User: How does a nanobody grip a helical surface where greasy and aromatic side chains lie among charged ones? The target is Regulator of microtubule dynamics protein 1 from Phytophthora.

Target: MVSAEALQVDELNNDITFDRRELLNKLKEMHAAHPEDIGVIWRLTRACYDVSNLKATSDNEKKNLIYDAHDIIKKALDLTQDNAEVHNW

Starting nanobody: DVQLQASGGGSVQAGGSLRLSCVASQNLDSFYFMGWYRQVPGSQRERVALIFDWGTMYAGSVEGRFTISRDNAKNSIYLQMNNLKPEDSAVYYCRAISSGSYWGQGTQVTVSS

Computed backbone of the complex, before any changes:
Amino acid sequence: MVSAEALQVDELNNDITFDRRELLNKLKEMHAAHPEDIGVIWRLTRACYDVSNLKATSDNEKKNLIYDAHDIIKKALDLTQDNAEVHNW
Amino acid sequence: DVQLQASGGGSVQAGGSLRLSCVASQNLDSFYFMGWYRQVPGSQRERVALIFDWGTMYAGSVEGRFTISRDNAKNSIYLQMNNLKPEDSAVYYCRAISSGSYWGQGTQVTVSS
């Protein structure tokens, strides 16, 4: 079930004028509160990629955001698979 | 109810290529992401490739040889498998993830020396 908070995030995501870093920060808070929620996790990874693509984002921050997104999704996949293996990604 | 139908498996010699297809019963935008997994008898399923709106991820063992792609108009994802090795022999499954997780039927890939 998609939560009301997730739907509000999707409205903000569709608002091209809403700050992408604020959206990322909001999703970090949502993830902290709901660490196992797959809907929150993939939105968080999307937000990481969006911030990584901002022209103001330094090359070093872009690399860290991409690494964070990969790490987050890998952990989420482990939570959703009873028998999942973590392999070299 | 989501249905996924995988196809394109077969037998090939090492160094050969195959292309797997997976057709979903609904628009791919309804999923968070999709992917391909594989399983050898007696082992757990392992992730091969994932595809998102913003990118793709691959297992290290297949990177550079396999390419995941999607065609939203056909509600399909694909796995192009090049330079196949005997270690790639497995039953391959497509998966779609949303609030639930959905699996297709497997398609057998057999790579002989």
């Amino acid at each position: 079930m998609v939560s009301a908070e997730a739907l509000q995030v999707d409205e903000l995501n569709n608002d091209i004028t809403f700050d992408r870093r604020e959206l990322l920060n909001k999703l970090k808070e949502m993830h902290a509160a709901h660490p196992e929620d797959i809907g929150v996790i993939w939105r968080l990874t999307r937000a990481c990629y969006d911030v990584s693509n901002l022209k103001a984002t330094s090359d070093n921050e872009k690399k860290n955001l991409i690494y964070d997104a990969h790490d987050i999704i890998k952990k989420a996949l482990d939570l959703t698979q009873d028998n999942a293996e973590v392999h070299n990604w | 109810d989501v249905q996924l139908q995988a196809s394109g498996g077969g037998s090939v010699q090492a160094g050969g290529s195959l292309r797997l297809s997976c057709v979903a019963s609904q628009n791919l935008d309804s999923f968070y992401f999709m992917g391909w997994y594989r399983q050898v008898p007696g082992s757990q399923r392992e992730r091969v490739a994932l595809i998102f709106d913003w990118g793709t991820m691959y297992a290290g063992s297949v990177e550079g040889r396999f390419t995941i792609s999607r065609d939203n108009a056909k509600n399909s994802i694909y796995l192009q498998m090049n330079n196949l090795k005997p270690e790639d022999s497995a039953v391959y499954y497509c998966r779609a993830i949303s609030s639930g997780s959905y699996w297709g039927q497997g398609t057998q890939v057999t790579v002989s020396s």

Expert: Initially, the binder's Tyr32 and Phe33 in CDR1 and Leu50, Phe52, Trp54 and Met57 in CDR2 cover a patch that includes the target's Trp42, Tyr49, Ile73 and Leu77. Numbering is sequential along each chain, not by an antibody scheme. All structures and outcomes here are computed predictions, not measurements. Each candidate changes the incumbent, the best binder so far.

User: Judge Tyr32 to His with Trp54 to Phe: does binding drop?

Expert: No, predicted binding climbs sharply, and this becomes the incumbent. His32 gives up the target's Ile38 and Gly39 but hydrogen-bonds to Trp42. The smaller Phe54 keeps target Arg46 and Tyr49, while Thr45 passes to binder Phe52 as the pose shifts. Either change could be responsible.

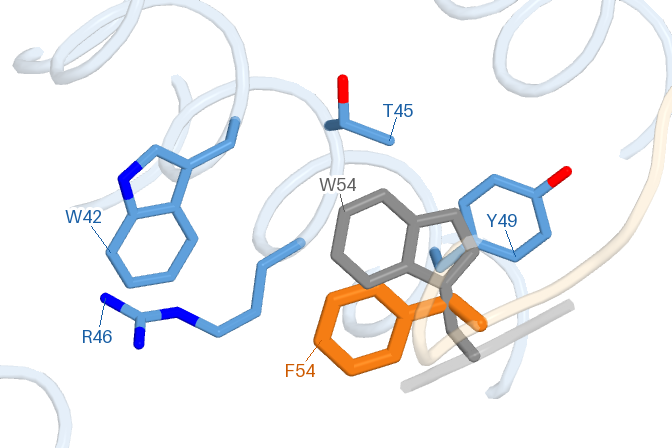
Trp54 to Phe, old side chain gray and new orange, with target Trp42, Thr45, Arg46 and Tyr49 in blue. Throughout, dashed lines are the polar contacts of just the one model drawn; the text follows the consensus of the predictions, so the two can differ.

User: With Phe54 to Tyr and Arg95 to Glu, is binding tightened or loosened?

Expert: Greatly loosened, by the look of the prediction, which finds no reliable placement. Arg95 in CDR3 normally hydrogen-bonds to target Thr80 and the Leu77 backbone. Glutamate cannot donate those bonds, though the tyrosine may also matter.

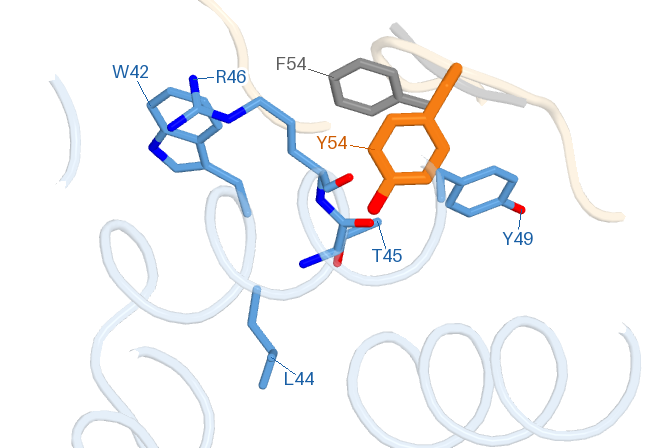
Phe54 to Tyr, overlaid on the incumbent's pose near target Arg46 and Tyr49.

User: Categorise Phe33 to Tyr with Met57 to Ser: affinity-enhancing, affinity-reducing or affinity-neutral.

Expert: Strongly affinity-reducing in the model, with no dependable pose. In the incumbent, Phe33 meets target Ile41, Trp42 and Ile73, and Met57 meets His70, Ile73 and Lys74. Hydroxyls probably suit this largely nonpolar packing poorly.

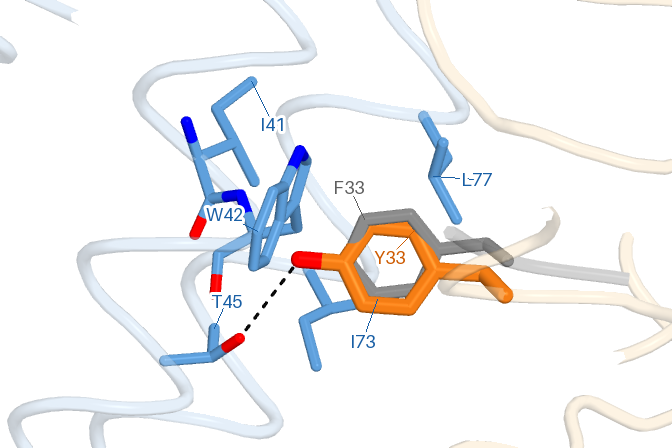
Phe33 to Tyr beside target Ile41, Trp42 and Ile73.

User: Judge Phe33 to Met with Ile97 to Tyr: does binding drop?

Expert: Yes, predicted binding drops steeply, and the docking is uncertain. The ring against target Trp42 disappears, and tyrosine may crowd the space Ile97 fills by target Ile38 and Leu77.

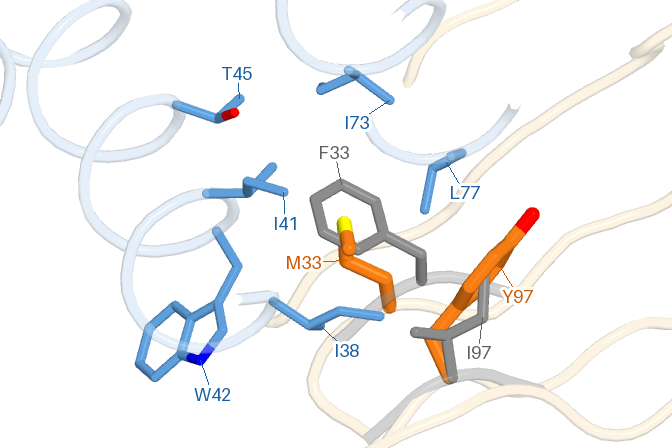
Phe33 to Met and Ile97 to Tyr near target Ile38, Trp42 and Leu77.

User: With His32 to Met and Phe52 to Ser, is binding tightened or loosened?

Expert: Much loosened, the model suggests, without a convincing complex. Methionine cannot reproduce histidine's hydrogen bonding to target Trp42, and serine is probably too small to replace Phe52 against target Thr45, Tyr49 and Ile73.

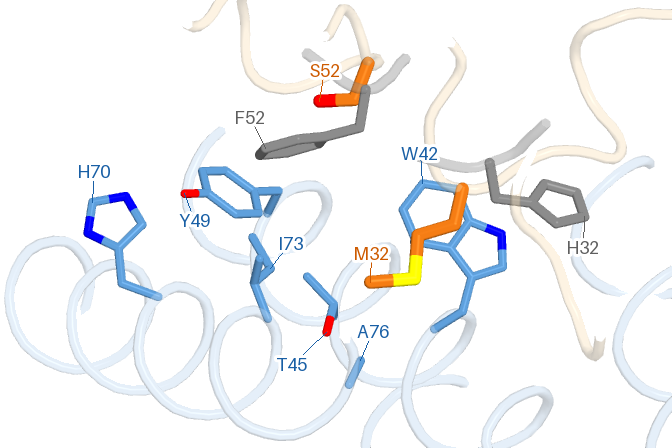
His32 to Met and Phe52 to Ser near target Trp42, Tyr49 and Ile73.

User: Categorise Leu50 to Phe with Phe54 to Ile.

Expert: Affinity-reducing, as computed. Phe50 still meets target Leu77, but Ile54 holds only Tyr49, losing Arg46. The binder shifts, and His32 loses its hydrogen bond to target Trp42.

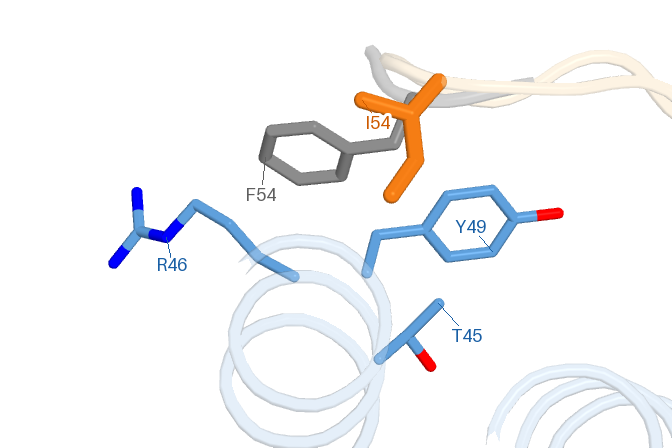
Phe54 to Ile beside target Thr45, Arg46 and Tyr49.

User: Judge His32 to Tyr with Gly100 to Arg: does binding drop?

Expert: No, modelled binding climbs greatly, making this the incumbent. The restored Tyr32 covers target Ile38, Gly39 and Trp42, with a backbone hydrogen bond to Trp42, which binder Phe54 also reaches in the shifted pose. Arg100 makes no lasting contact, so any contribution from it is unexplained.

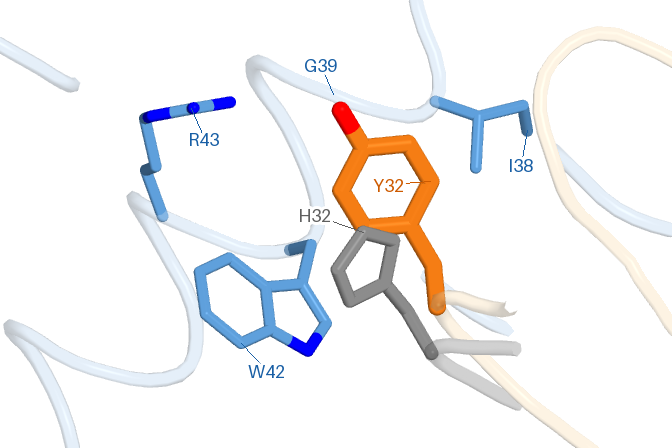
His32 to Tyr beside target Ile38, Gly39 and Trp42.

User: With Thr56 to Ile and Arg95 to Gly, is binding tightened or loosened?

Expert: Considerably loosened, in the prediction. Ile56 gains a backbone hydrogen bond to target Tyr49, but Gly95 abandons target Thr80 and Gln81. Binder Phe52 also slips off target Thr45 and Tyr49.

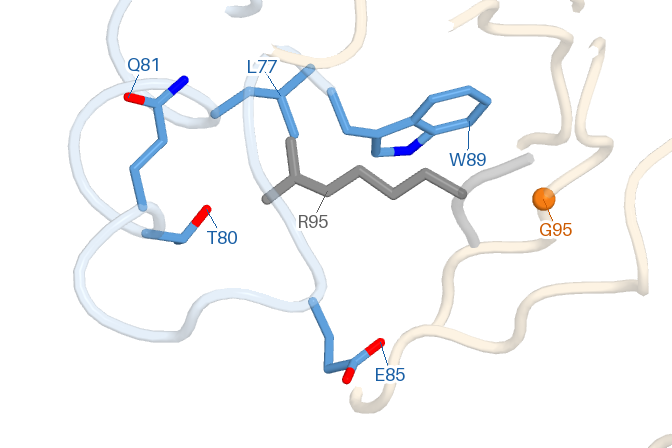
Arg95 to Gly near target Leu77, Thr80 and Gln81.

User: Categorise Leu50 to Glu with Met57 to Asp.

Expert: Predicted to be strongly affinity-reducing, with no trustworthy pose. Carboxylates replace the greasy side chains lying against target Leu77 and Ile73, where burying charge is probably costly.

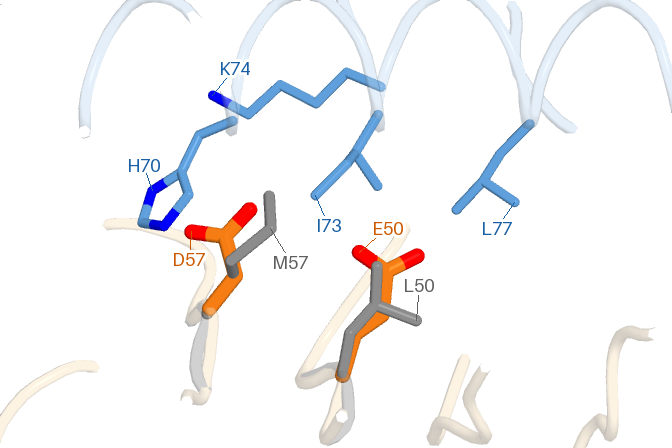
Leu50 to Glu and Met57 to Asp, overlaid on the incumbent's pose near target Ile73 and Leu77.

User: Judge Phe54 to Arg with Ser98 to Gln: does binding drop?

Expert: No, predicted binding holds about steady, and the incumbent stays. Arg54 loses target Trp42 and Thr45 but keeps Arg46 and Tyr49. A new salt bridge to target Asp50 may offset both that loss and repulsion from Arg46. Gln98, like the serine, only grazes target Ile38.

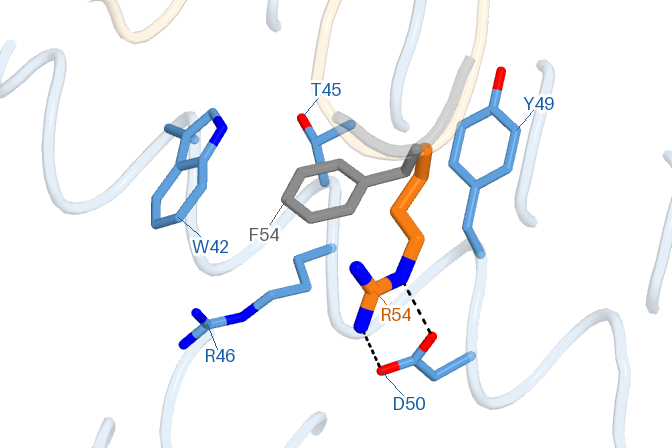
Phe54 to Arg beside target Arg46, Tyr49 and Asp50.

User: With Gly55 to Met and Met57 to Leu, is binding tightened or loosened?

Expert: Greatly loosened, as modelled. Met55 gains packing against target Thr45, Tyr49 and His70, but binder Phe52 loses Thr45 and Tyr49, perhaps displaced. Branched Leu57 keeps target His70 while losing Ile73 and Lys74.

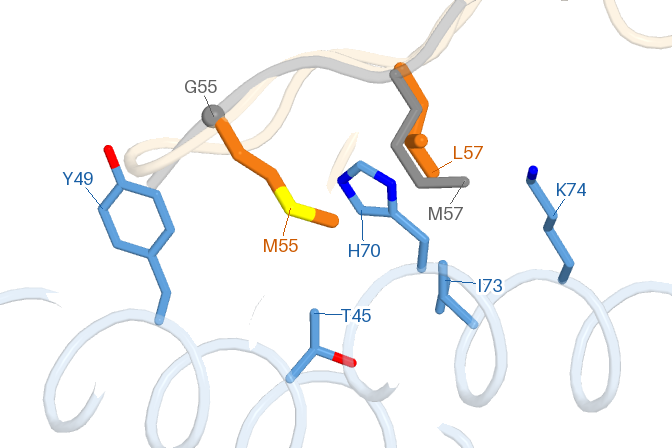
Gly55 to Met and Met57 to Leu near target Tyr49, His70 and Ile73.

User: Categorise Thr56 to Pro with Ser98 to Lys.

Expert: Strongly affinity-reducing, by prediction. Neither position has much contact before or after. Proline may distort CDR2, since Phe52 leaves target Thr45 and Tyr49. Binder Tyr32 also loses its hydrogen bond.

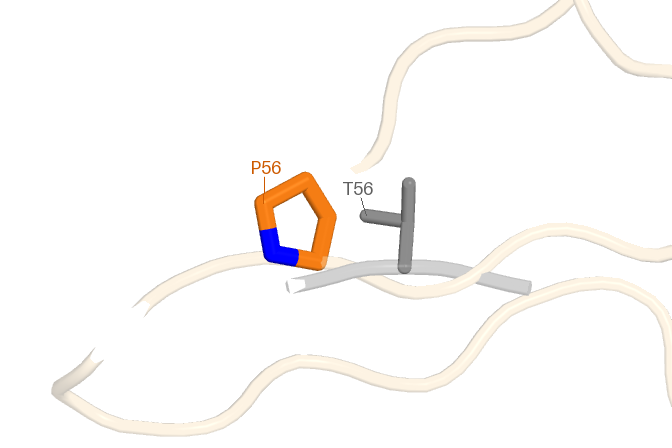
Thr56 to Pro, with no target residue close enough to draw.

User: Judge Asp53 to Asn with Phe54 to Gly: does binding drop?

Expert: Yes, computed binding drops sharply. Asp53 rests against target Trp42, whereas asparagine only brushes it. Glycine removes the ring spanning target Trp42, Thr45, Arg46 and Tyr49, probably leaving that surface uncovered.

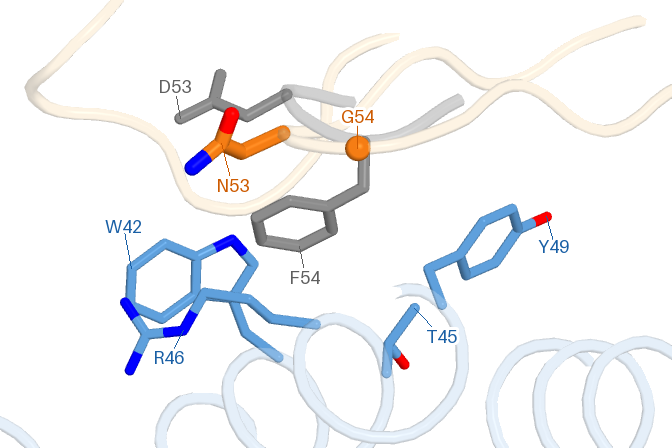
Asp53 to Asn and Phe54 to Gly near target Trp42, Arg46 and Tyr49.

User: With Ile97 to Leu and Ser101 to Gly, is binding tightened or loosened?

Expert: Loosened, by the look of the model. Leu97 retains target Ile38 and Leu77, and binder position 101 stays marginal, so the contacts do not explain the decline.

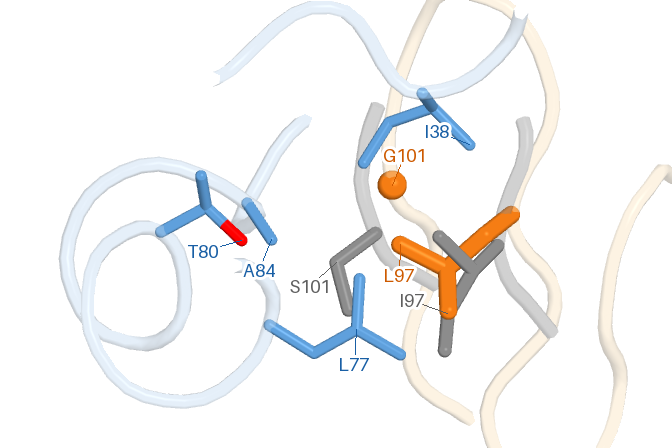
Ile97 to Leu and Ser101 to Gly near target Ile38, Leu77 and Thr80.

User: Categorise Phe52 to Trp with Phe54 to Tyr.

Expert: Affinity-reducing, the model says. Trp52 hydrogen-bonds to target Thr45 and trades Tyr49 for His70. Tyr54 loses target Thr45, and binder Tyr32 loses its hydrogen bond. The larger side chains may fit less snugly.

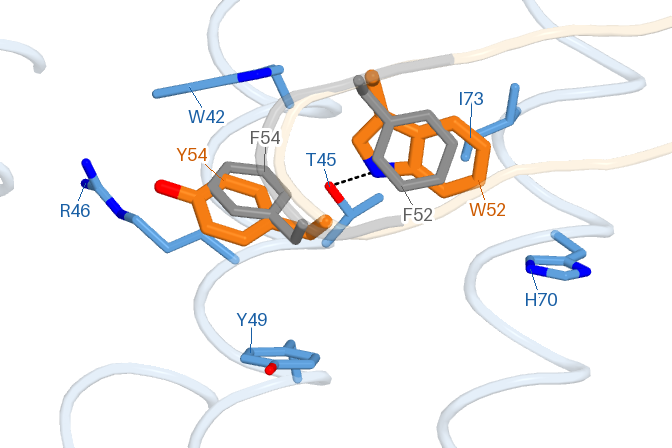
Phe52 to Trp and Phe54 to Tyr near target Thr45, Tyr49 and His70.

User: Judge Phe33 to Tyr with Phe54 to Asp: does binding drop?

Expert: Yes, expected binding plunges, and no clear pose emerges. Aspartate might attract target Arg46 but cannot replace the ring's broad packing, while Tyr33 may push a hydroxyl toward target Ile38 and Ile73.

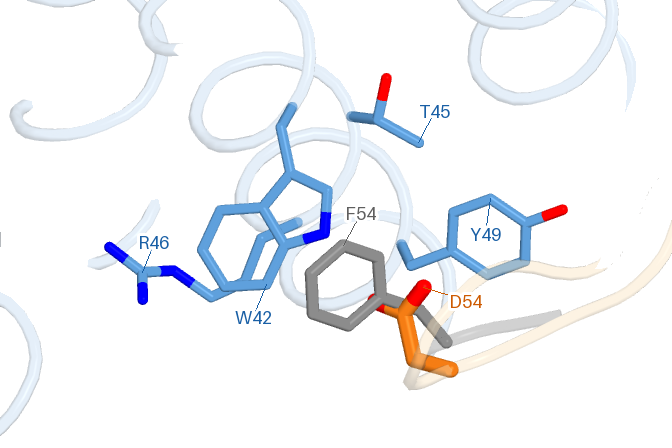
Phe54 to Asp, overlaid on the incumbent's pose near target Trp42, Arg46 and Tyr49.

User: With Phe52 to Val and Phe54 to Tyr, is binding tightened or loosened?

Expert: Much loosened, in the prediction. Tyr54 keeps the old packing and adds hydrogen bonds to target Thr45 and the Trp42 backbone. Val52, however, trades target Thr45, Tyr49 and Ile73 for Trp42 alone. The candidate pairing Tyr54 with Trp52 suffers less, suggesting that position 52 needs a ring's reach.

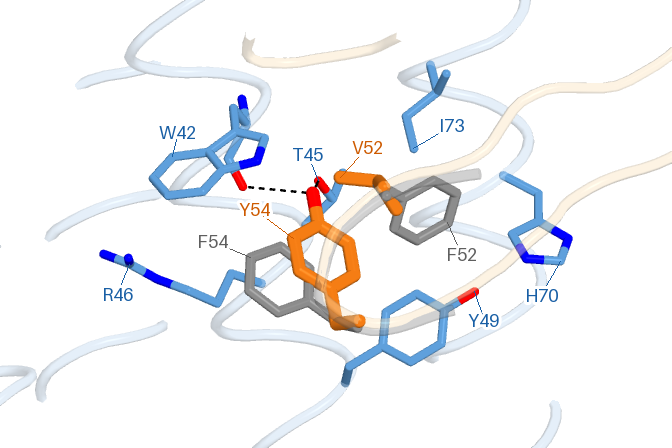
Phe52 to Val and Phe54 to Tyr near target Trp42, Thr45 and Ile73.

User: Which design is best overall?

Expert: The one carrying Trp54 to Phe and Gly100 to Arg, with Tyr32 restored. It is predicted to bind far better than the start, with a confidently modelled interface.

Final nanobody: DVQLQASGGGSVQAGGSLRLSCVASQNLDSFYFMGWYRQVPGSQRERVALIFDFGTMYAGSVEGRFTISRDNAKNSIYLQMNNLKPEDSAVYYCRAISSRSYWGQGTQVTVSS

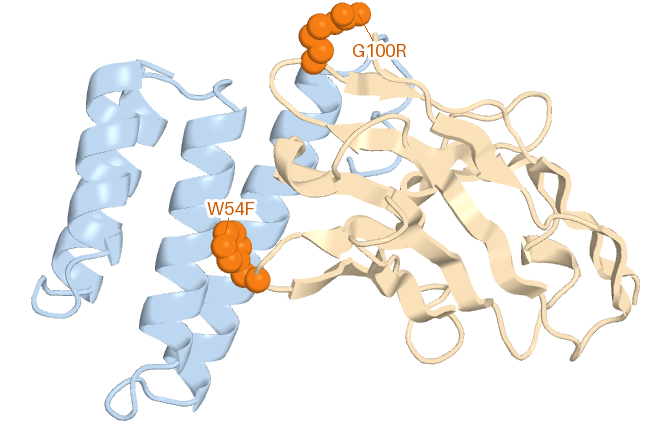
The final complex, target pale blue and binder pale orange, with Phe54 and Arg100 as orange spheres.

User: What does this target want from a binder?

Expert: The predictions favor an aromatic core: Tyr32 and Phe33 around target Ile38 and Trp42, Phe52 across target Thr45, Tyr49 and Ile73, and Phe54 from target Trp42 to Tyr49, where arginine also seems tolerated. Nonpolar Leu50, Met57 and Ile97 cover the area around target Ile73 and Leu77. At the polar edge, binder Arg47 pairs with target Asp78, and binder Arg95 hydrogen-bonds to target Thr80.

Because changes come in pairs, individual preferences remain inferences. Still, the predictions argue against small residues at 52 or 54, replacing Phe33 or Arg95, acids at the packing positions, and changes at 55 to 57 that pull Phe52 off its patch.